# Designing a minibinder for the ribonuclease P protein component

The target is the ribonuclease P protein component from Pseudomonadota.

Target sequence: MSVSHTEGAGNNGELRPAGISIGRLRKRPEFQRVAKGRRYHAPGFTVQCAPRDDNETLARFGLTITRKVGTAVERNRIRRRLRAVLATSSDIPSKPGHDYVLVARREALYLPFPELIRDMQTAISGVGGKSRRKTPDKNPE

Starting binder: NEEEERERKREFLEFLDRLSNYEEFEILKKYALFLISFGDSLEEIIREIEELAPEILEGELLEEFRRRMREFIRKLREEQ

Predicted structure:
Amino acid sequence: MSVSHTEGAGNNGELRPAGISIGRLRKRPEFQRVAKGRRYHAPGFTVQCAPRDDNETLARFGLTITRKVGTAVERNRIRRRLRAVLATSSDIPSKPGHDYVLVARREALYLPFPELIRDMQTAISGVGGKSRRKTPDKNPE
Amino acid sequence: NEEEERERKREFLEFLDRLSNYEEFEILKKYALFLISFGDSLEEIIREIEELAPEILEGELLEEFRRRMREFIRKLREEQ
Repeated sequence: MSVSHTEGAGNNGELRPAGISIGRLRKRPEFQRVAKGRRYHAPGFTVQCAPRDDNETLARFGLTITRKVGTAVERNRIRRRLRAVLATSSDIPSKPGHDYVLVARREALYLPFPELIRDMQTAISGVGGKSRRKTPDKNPE
Repeated sequence: NEEEERERKREFLEFLDRLSNYEEFEILKKYALFLISFGDSLEEIIREIEELAPEILEGELLEEFRRRMREFIRKLREEQ
């Protein structure tokens, strides 16, 4: 089954299974929680990441585009481009049970599509999987 | 109403699936599936696909896509 938390399949708020391996953040508290997590900066967006406590394995993604990034037309184009990048990255190296938020930057408006795809994969891998310390030392702070 | 919308979305996905296997068409197909899974209306999905197409298709592929899309929309309207 593609999405576990959509067992009670309905309209709003539910993710459809066929061919989709990621979920969607919708509610403001979900975005606020993820904003407190780890971050990874890419040229067209910043990725924020936080684990969930709900025992679900589906990774979920959200998108934030503030008004200062551009006009309404420009923001719609950025939204479309970043959502398409998410859709084409079926092999996104996301961690199960984690939420991710893409915070758009104006550069997403004109960066080449292949570059956005590559940057997305790198950022998701880096924000979720990288140890920030390479040297084994005392307890993590 | 919701069942009709779901069936029309399925028809749109089948339409996209019948397009060429070029990588560019795969991107359009994946985006449509993505939007469907998030509950967007078919009208919004078609608009989004039409607006994304020129960012990833060009030349004869773009023209072929637009021609086929117009045919799909025409047939969709004729189905009552």

All structures and changes in binding described here are predictions, not measurements.

## Mutant 1: F38→I

Problem: How does F38→I, in the binder's second helix, compare with the starting design?

Solution: The change is predicted to be tolerated. F38 lies against target R24 and hydrogen-bonds to it through the backbone, whereas isoleucine only grazes target R83. The binder shifts, and its F34 loses target L86. Despite these losses the two designs are about level, so the starting design remains the incumbent, the best so far.

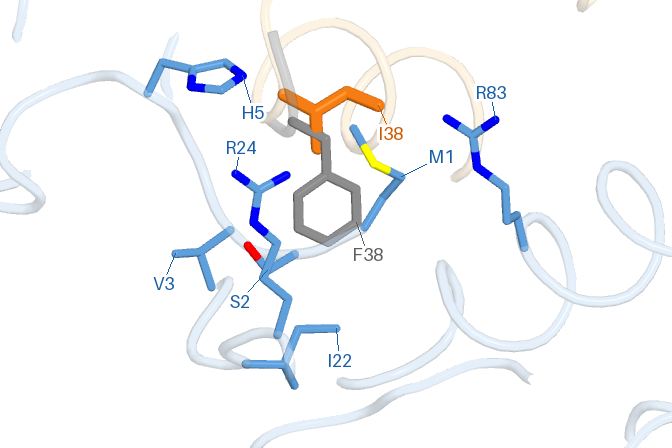
F38→I near target I22, R24 and R83, with the old side chain gray, the new one orange and target residues blue. Throughout, dashed lines are the polar contacts of just the one model drawn; a bond that most other predictions lack is treated as absent in the text.

## Mutant 2: I27→L + L52→N

Problem: What does I27→L + L52→N, spanning binder helices 2 and 3, do?

Solution: The mutant underperforms badly in silico and is dropped. In the incumbent, I27 touches target T88, and L52 sits against target R80, A84 and F113. The mutant cannot be placed reliably. Polar asparagine may suit that largely nonpolar patch poorly, but neither change is tested alone.

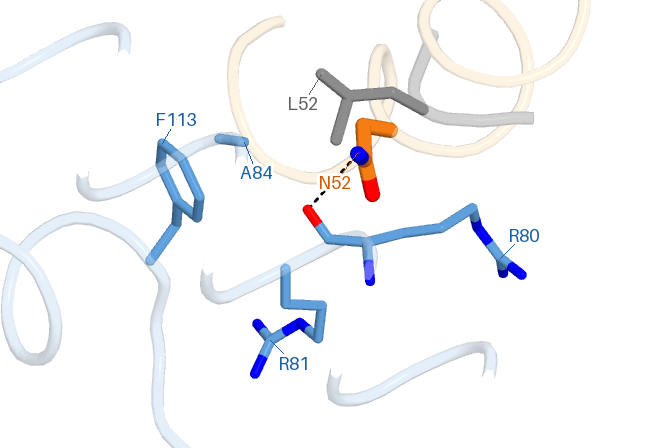
L52→N beside target R80, R81, A84 and F113.

## Mutant 3: K30→P + K75→E

Problem: How does the binder fare with K30→P + K75→E?

Solution: The pair is predicted to be damaging and is discarded. K30, in helix 2, rests on target A87, while K75, in helix 4, has no consistent target contact. No dependable binding mode emerges. Proline could distort the helix, although the charge reversal may also contribute.

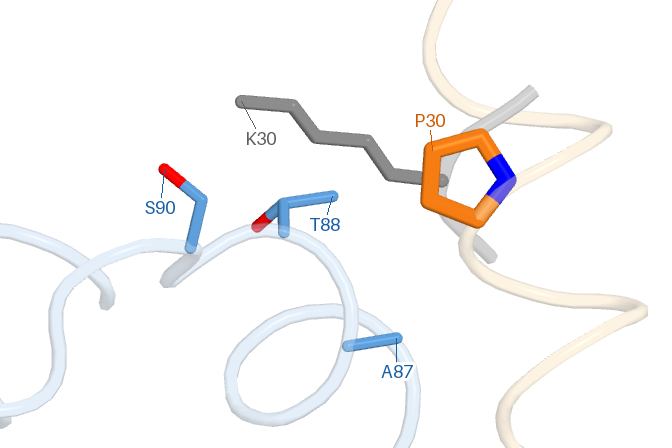
K30→P near target A87, T88 and S90.

## Mutant 4: Y31→K + L33→I

Problem: What follows from Y31→K + L33→I in helix 2?

Solution: The prediction is severely damaging, so the incumbent stays. Y31 covers target R80, R83 and A84, and L33 brushes target A18 and I20. The mutant's placement is uncertain. Lysine would replace a ring with a positive charge beside arginines, a plausible penalty that cannot be separated from the effect of L33→I.

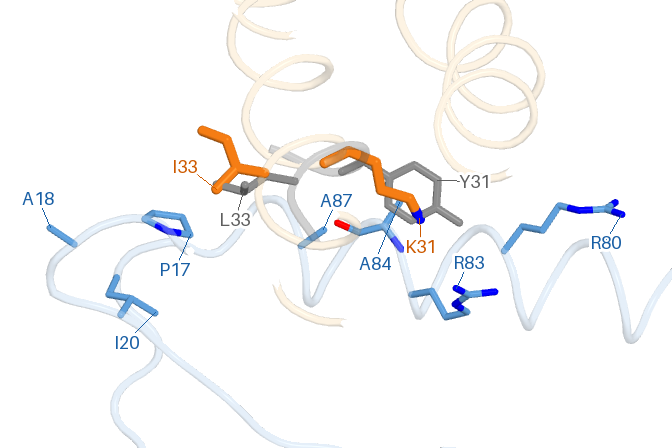
Y31→K + L33→I with target A18, I20, R80, R83 and A84.

## Mutant 5: I56→Y

Problem: What is the effect of I56→Y in helix 3?

Solution: This mutant underperforms in silico and is set aside. I56 has no persistent target contact here, and the tyrosine version yields no trustworthy complex, so the contacts leave the loss unexplained.

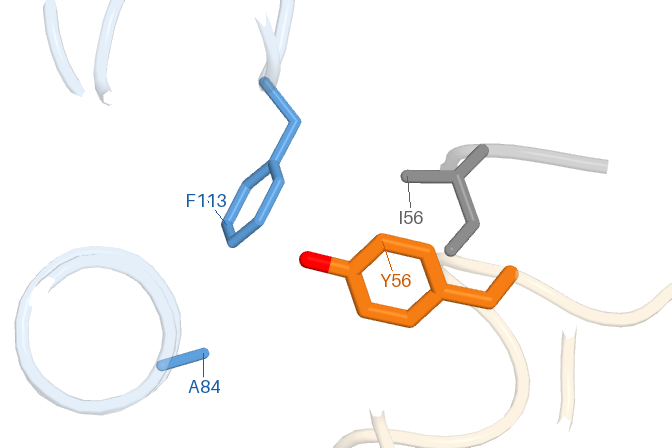
I56→Y near target A84 and F113.

## Mutant 6: F34→L

Problem: How does F34→L, in helix 2, compare with the incumbent?

Solution: It outperforms the incumbent in silico and replaces it. F34 contacts target R83, L86 and A87. Leucine keeps A87 and reaches target I22 as the binder shifts, while binder D40 loses its salt bridge to target R83. A smaller, still hydrophobic side chain may let the helix settle more comfortably.

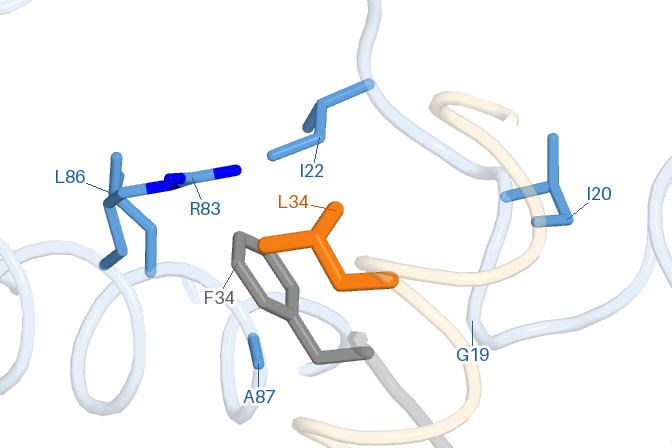
F34→L among target I22, R83, L86 and A87.

## Mutant 7: L33→Y

Problem: With L34 in place, what does L33→Y do?

Solution: Predicted binding is essentially unchanged, and L33 stays. Leucine only skims target I20, whereas tyrosine lies against both P17 and I20 of that loop. The binder moves, and its D40 forms salt bridges with target R24 and R83. These added contacts bring no clear advantage.

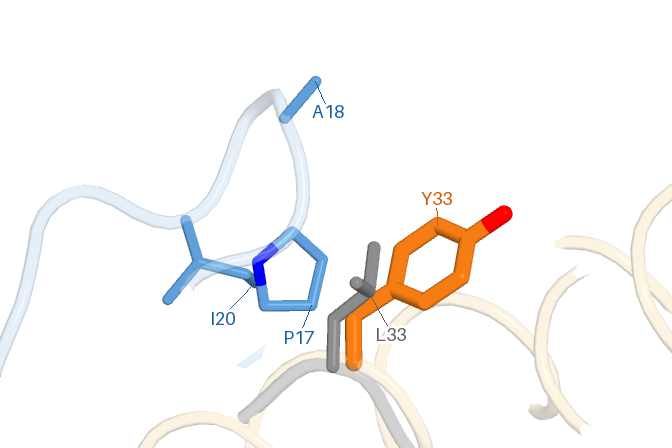
L33→Y near target P17, A18 and I20, with the old binder laid onto the new pose.

## Mutant 8: S37→A

Problem: Does S37→A, in helix 2, make a difference?

Solution: The change is neutral in silico and is not kept. S37 has no stable contact in the incumbent, while alanine meets target I20. Binder F38 gains a backbone hydrogen bond to target R26, and binder D40 a salt bridge to target R24. Either small side chain seems to fit.

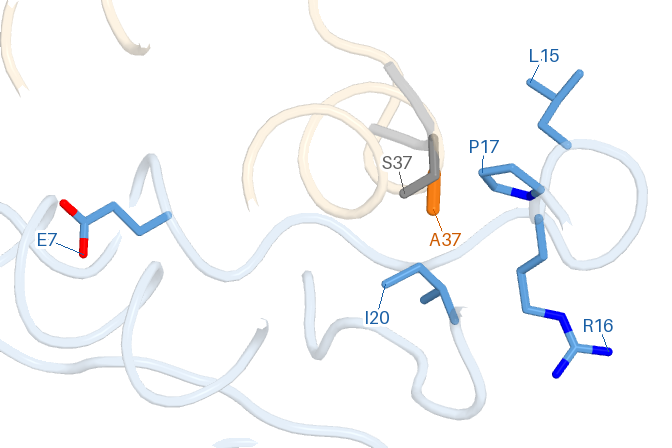
S37→A near target L15, P17 and I20.

## Mutant 9: F38→L

Problem: How does the incumbent respond to F38→L?

Solution: The change is predicted to be damaging, so F38 stays. Its ring now rests against target R24 and R83, which leucine hardly reaches, although binder S37 picks up target P17. A flat ring may suit these arginines better. Isoleucine was tolerated before F34→L, however, so the ring's value may depend on its surroundings.

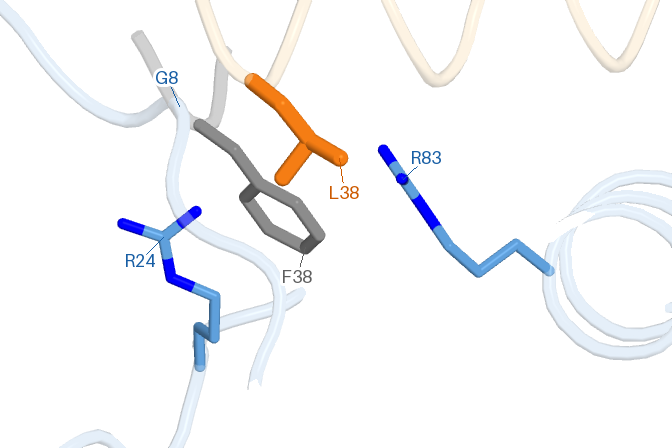
F38→L beside target R24 and R83.

## Mutant 10: L34→I

Problem: What happens with L34→I?

Solution: The mutant underperforms by a wide margin in silico and is rejected. L34 sits against target I22 and A87, while the isoleucine version has no reliable docking position. The side chains are isomers, so shape probably matters: isoleucine branches next to the backbone, which may crowd a site that accepts leucine or phenylalanine.

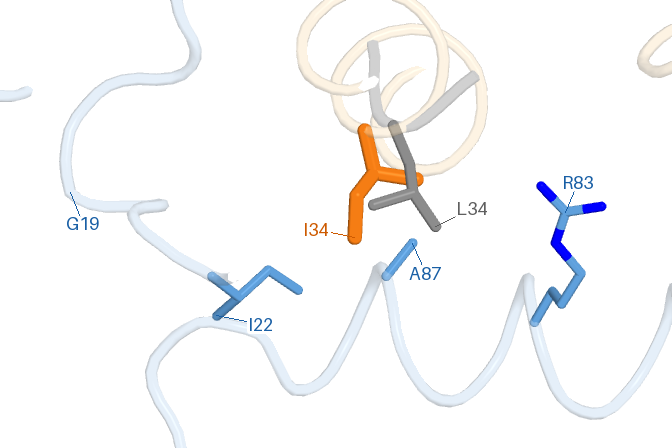
L34→I near target I22, R83 and A87.

## Mutant 11: Y31→F

Problem: What does Y31→F do to the modelled binding?

Solution: It is predicted to be tolerated, without displacing the incumbent. Both rings cover target R80, R83 and A84, suggesting that the tyrosine hydroxyl adds little.

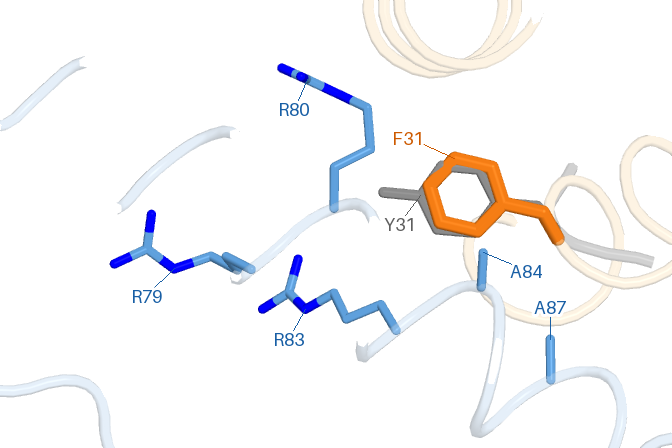
Y31→F against target R80, R83 and A84.

## Mutant 12: F38→W

Problem: How does F38→W compare with the incumbent?

Solution: Tryptophan is predicted to be advantageous and is carried forward. It retains phenylalanine's contacts with target R24 and R83, adds G23 and L86, and hydrogen-bonds to the target backbone at I22 and G23. The binder shifts, and its D40 forms a salt bridge with target R24. The broader ring and its NH donor, which phenylalanine, leucine and isoleucine lack, probably explain the gain.

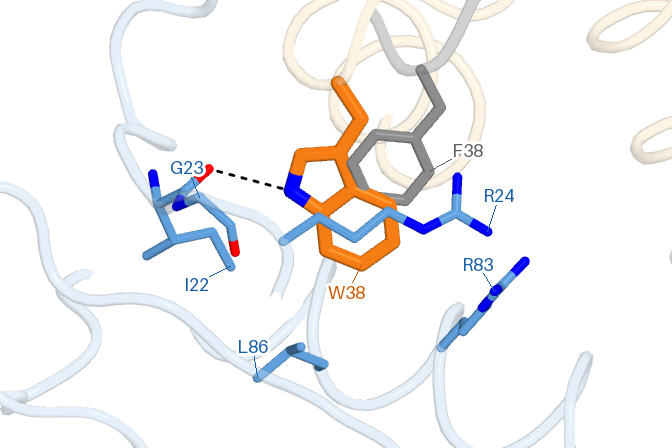
F38→W among target I22, G23, R24, R83 and L86.

## Mutant 13: K30→R

Problem: With L34 and W38 in place, what does K30→R do?

Solution: The mutant draws level in silico, and K30 stays. Lysine touches target A87 and T88. Arginine keeps only A87, while binder L34 gains target R83. Either long, positively charged side chain appears adequate.

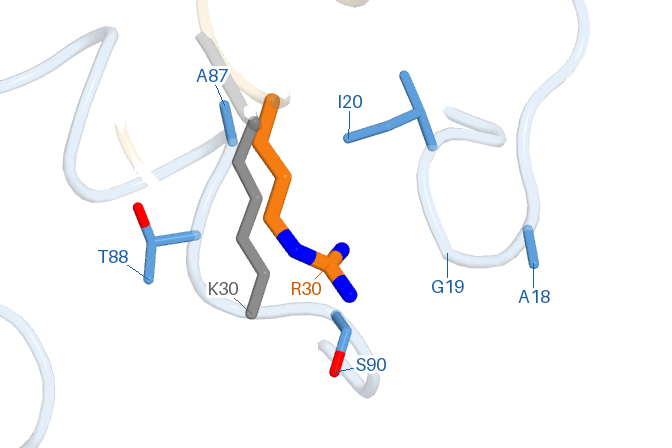
K30→R near target A87, T88 and S90.

## Mutant 14: L34→K

Problem: What is the effect of L34→K?

Solution: The change is predicted to be highly damaging and is discarded. L34 now nestles against target I20, I22 and A87, and the lysine version cannot be positioned with confidence. Burying a charge on this hydrophobic patch, close to target R83, is probably costly.

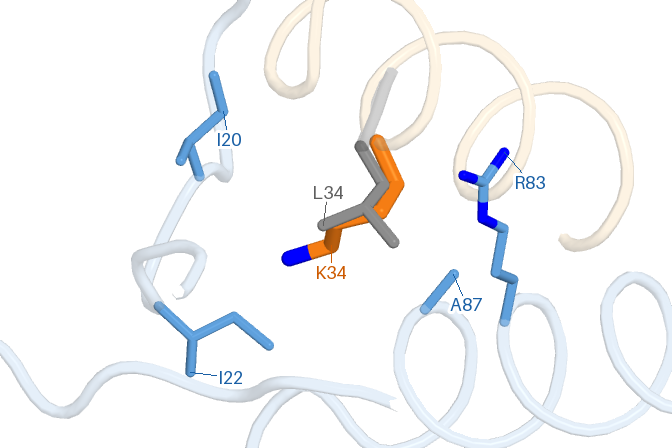
L34→K among target I20, I22, R83 and A87.

## Mutant 15: L33→Y

Problem: How does L33→Y fare now that the binder carries W38?

Solution: Predicted binding hardly moves, so the incumbent stands. Leucine and tyrosine both rest on target P17, and the ring finds no additional partner.

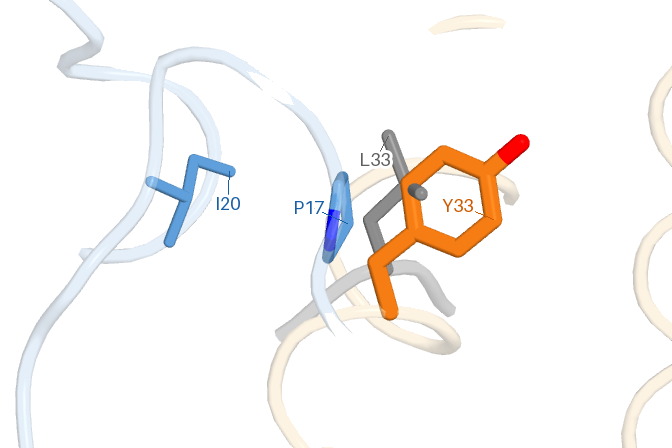
L33→Y near target P17 and I20.

## Mutant 16: S37→A + E51→L

Problem: What comes of S37→A + E51→L, in helices 2 and 3?

Solution: The mutant outperforms the incumbent in silico, and both changes are kept. S37 grazes target I20 and I22, and alanine grazes only I20. E51 lies along target R80, by now without the starting design's salt bridge, and leucine keeps that contact. Binder L34 gains target R83.

Leucine may suit the nonpolar stem of that arginine. S37→A alone was neutral in an earlier design, but E51→L is never isolated, so the credit stays with the pair.

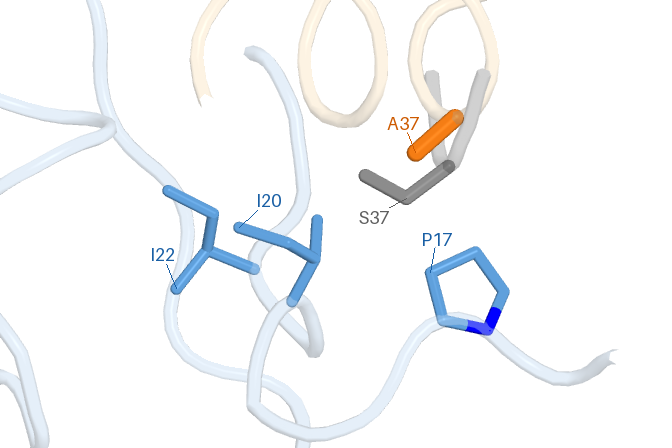
S37→A near target P17, I20 and I22.

## Mutant 17: W38→Q + E48→D

Problem: How does the new incumbent respond to W38→Q + E48→D?

Solution: The mutant underperforms sharply in silico and is dropped. Glutamine touches target R24 and hydrogen-bonds to R83, but loses tryptophan's packing against G23, R83 and L86 and the hydrogen bonds to I22 and R26. In helix 3, the shorter aspartate still touches target R80 but loses E48's salt bridge to it. Binder L33 also leaves target P17. Either change, or both, could be responsible.

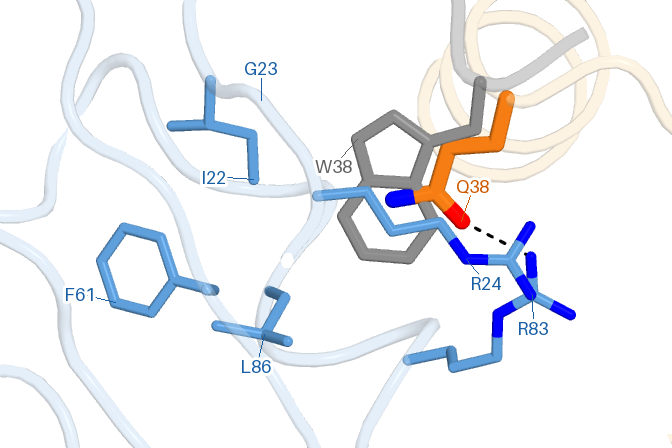
W38→Q among target I22, G23, R24, R83 and L86.

## Mutant 18: L33→Y

Problem: What does L33→Y do alongside A37 and L51?

Solution: Tyrosine is again predicted to be tolerated, and is not adopted. Both side chains contact target P17 and I20, suggesting that leucine already covers this loop adequately.

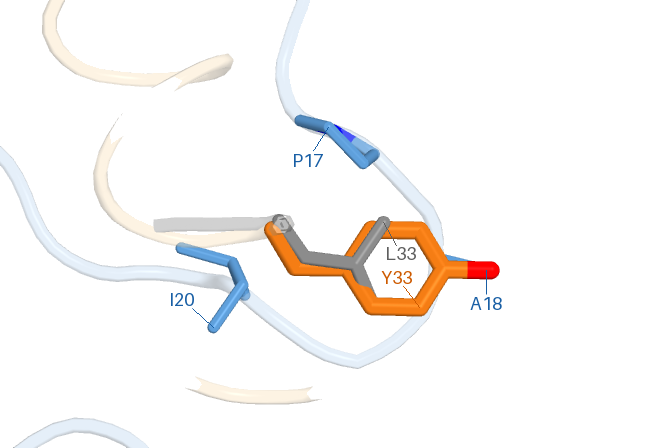
L33→Y beside target P17, A18 and I20.

## Mutant 19: R10→I + L33→F

Problem: How does R10→I + L33→F compare with the incumbent?

Solution: The two are about even in silico, and the incumbent stays. In helix 1, R10 touches target L15, and isoleucine adds target E14. Phenylalanine keeps L33's contacts with target P17 and I20, while binder L34 loses target R83. The pair appears to rearrange packing without improving it.

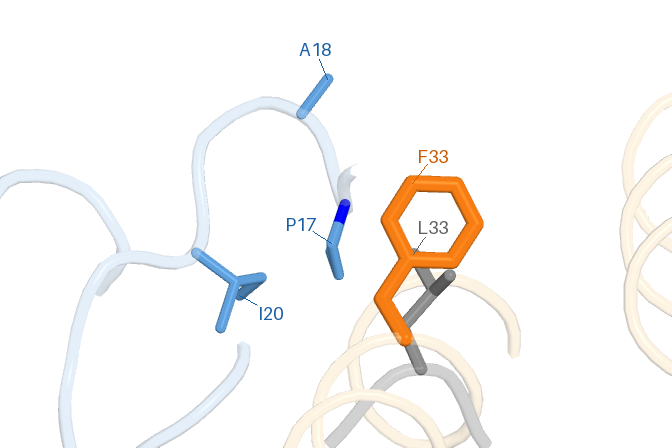
L33→F beside target P17, A18 and I20.

## The final design

The best design is mutant 16, carrying F34→L + S37→A + F38→W + E51→L. It far outperforms the starting design in silico, and its interface is predicted with confidence.

Final binder: NEEEERERKREFLEFLDRLSNYEEFEILKKYALLLIAWGDSLEEIIREIELLAPEILEGELLEEFRRRMREFIRKLREEQ

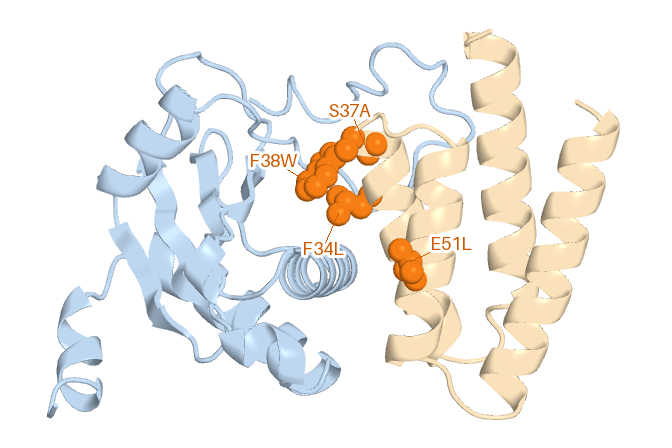
The final complex, with the target pale blue, the binder pale orange and side chains that differ from the start as orange spheres.

## What this target wants from a binder

The predictions favor a helix 2 that combines hydrophobic and aromatic side chains. At binder position 34, against target I22, R83 and A87, they prefer leucine to phenylalanine and strongly disfavor isoleucine and lysine. At 38 they favor tryptophan, which spans target G23, R24, R83 and L86 and hydrogen-bonds to the I22 backbone. At 31, either tyrosine or phenylalanine covers target R80, R83 and A84.

The target's arginines also find acidic partners in the model: binder D40 pairs with R24, E48 with R80, and E55 with R77 and R81. Beside them, binder L51 and L52 lie along target R80, and binder I56 meets target F113. These roles rest mostly on modelled contacts, since only position 56 is changed alone, and there tyrosine is disfavored.

Other binder positions look more forgiving. Position 30 accepts lysine or arginine, 33 accepts leucine or an aromatic ring, and 37 accepts serine or alanine. P30, K31, Q38, D48 and N52 warrant caution, though each appears only within an underperforming pair. Throughout, added contacts alone do not guarantee better predicted binding.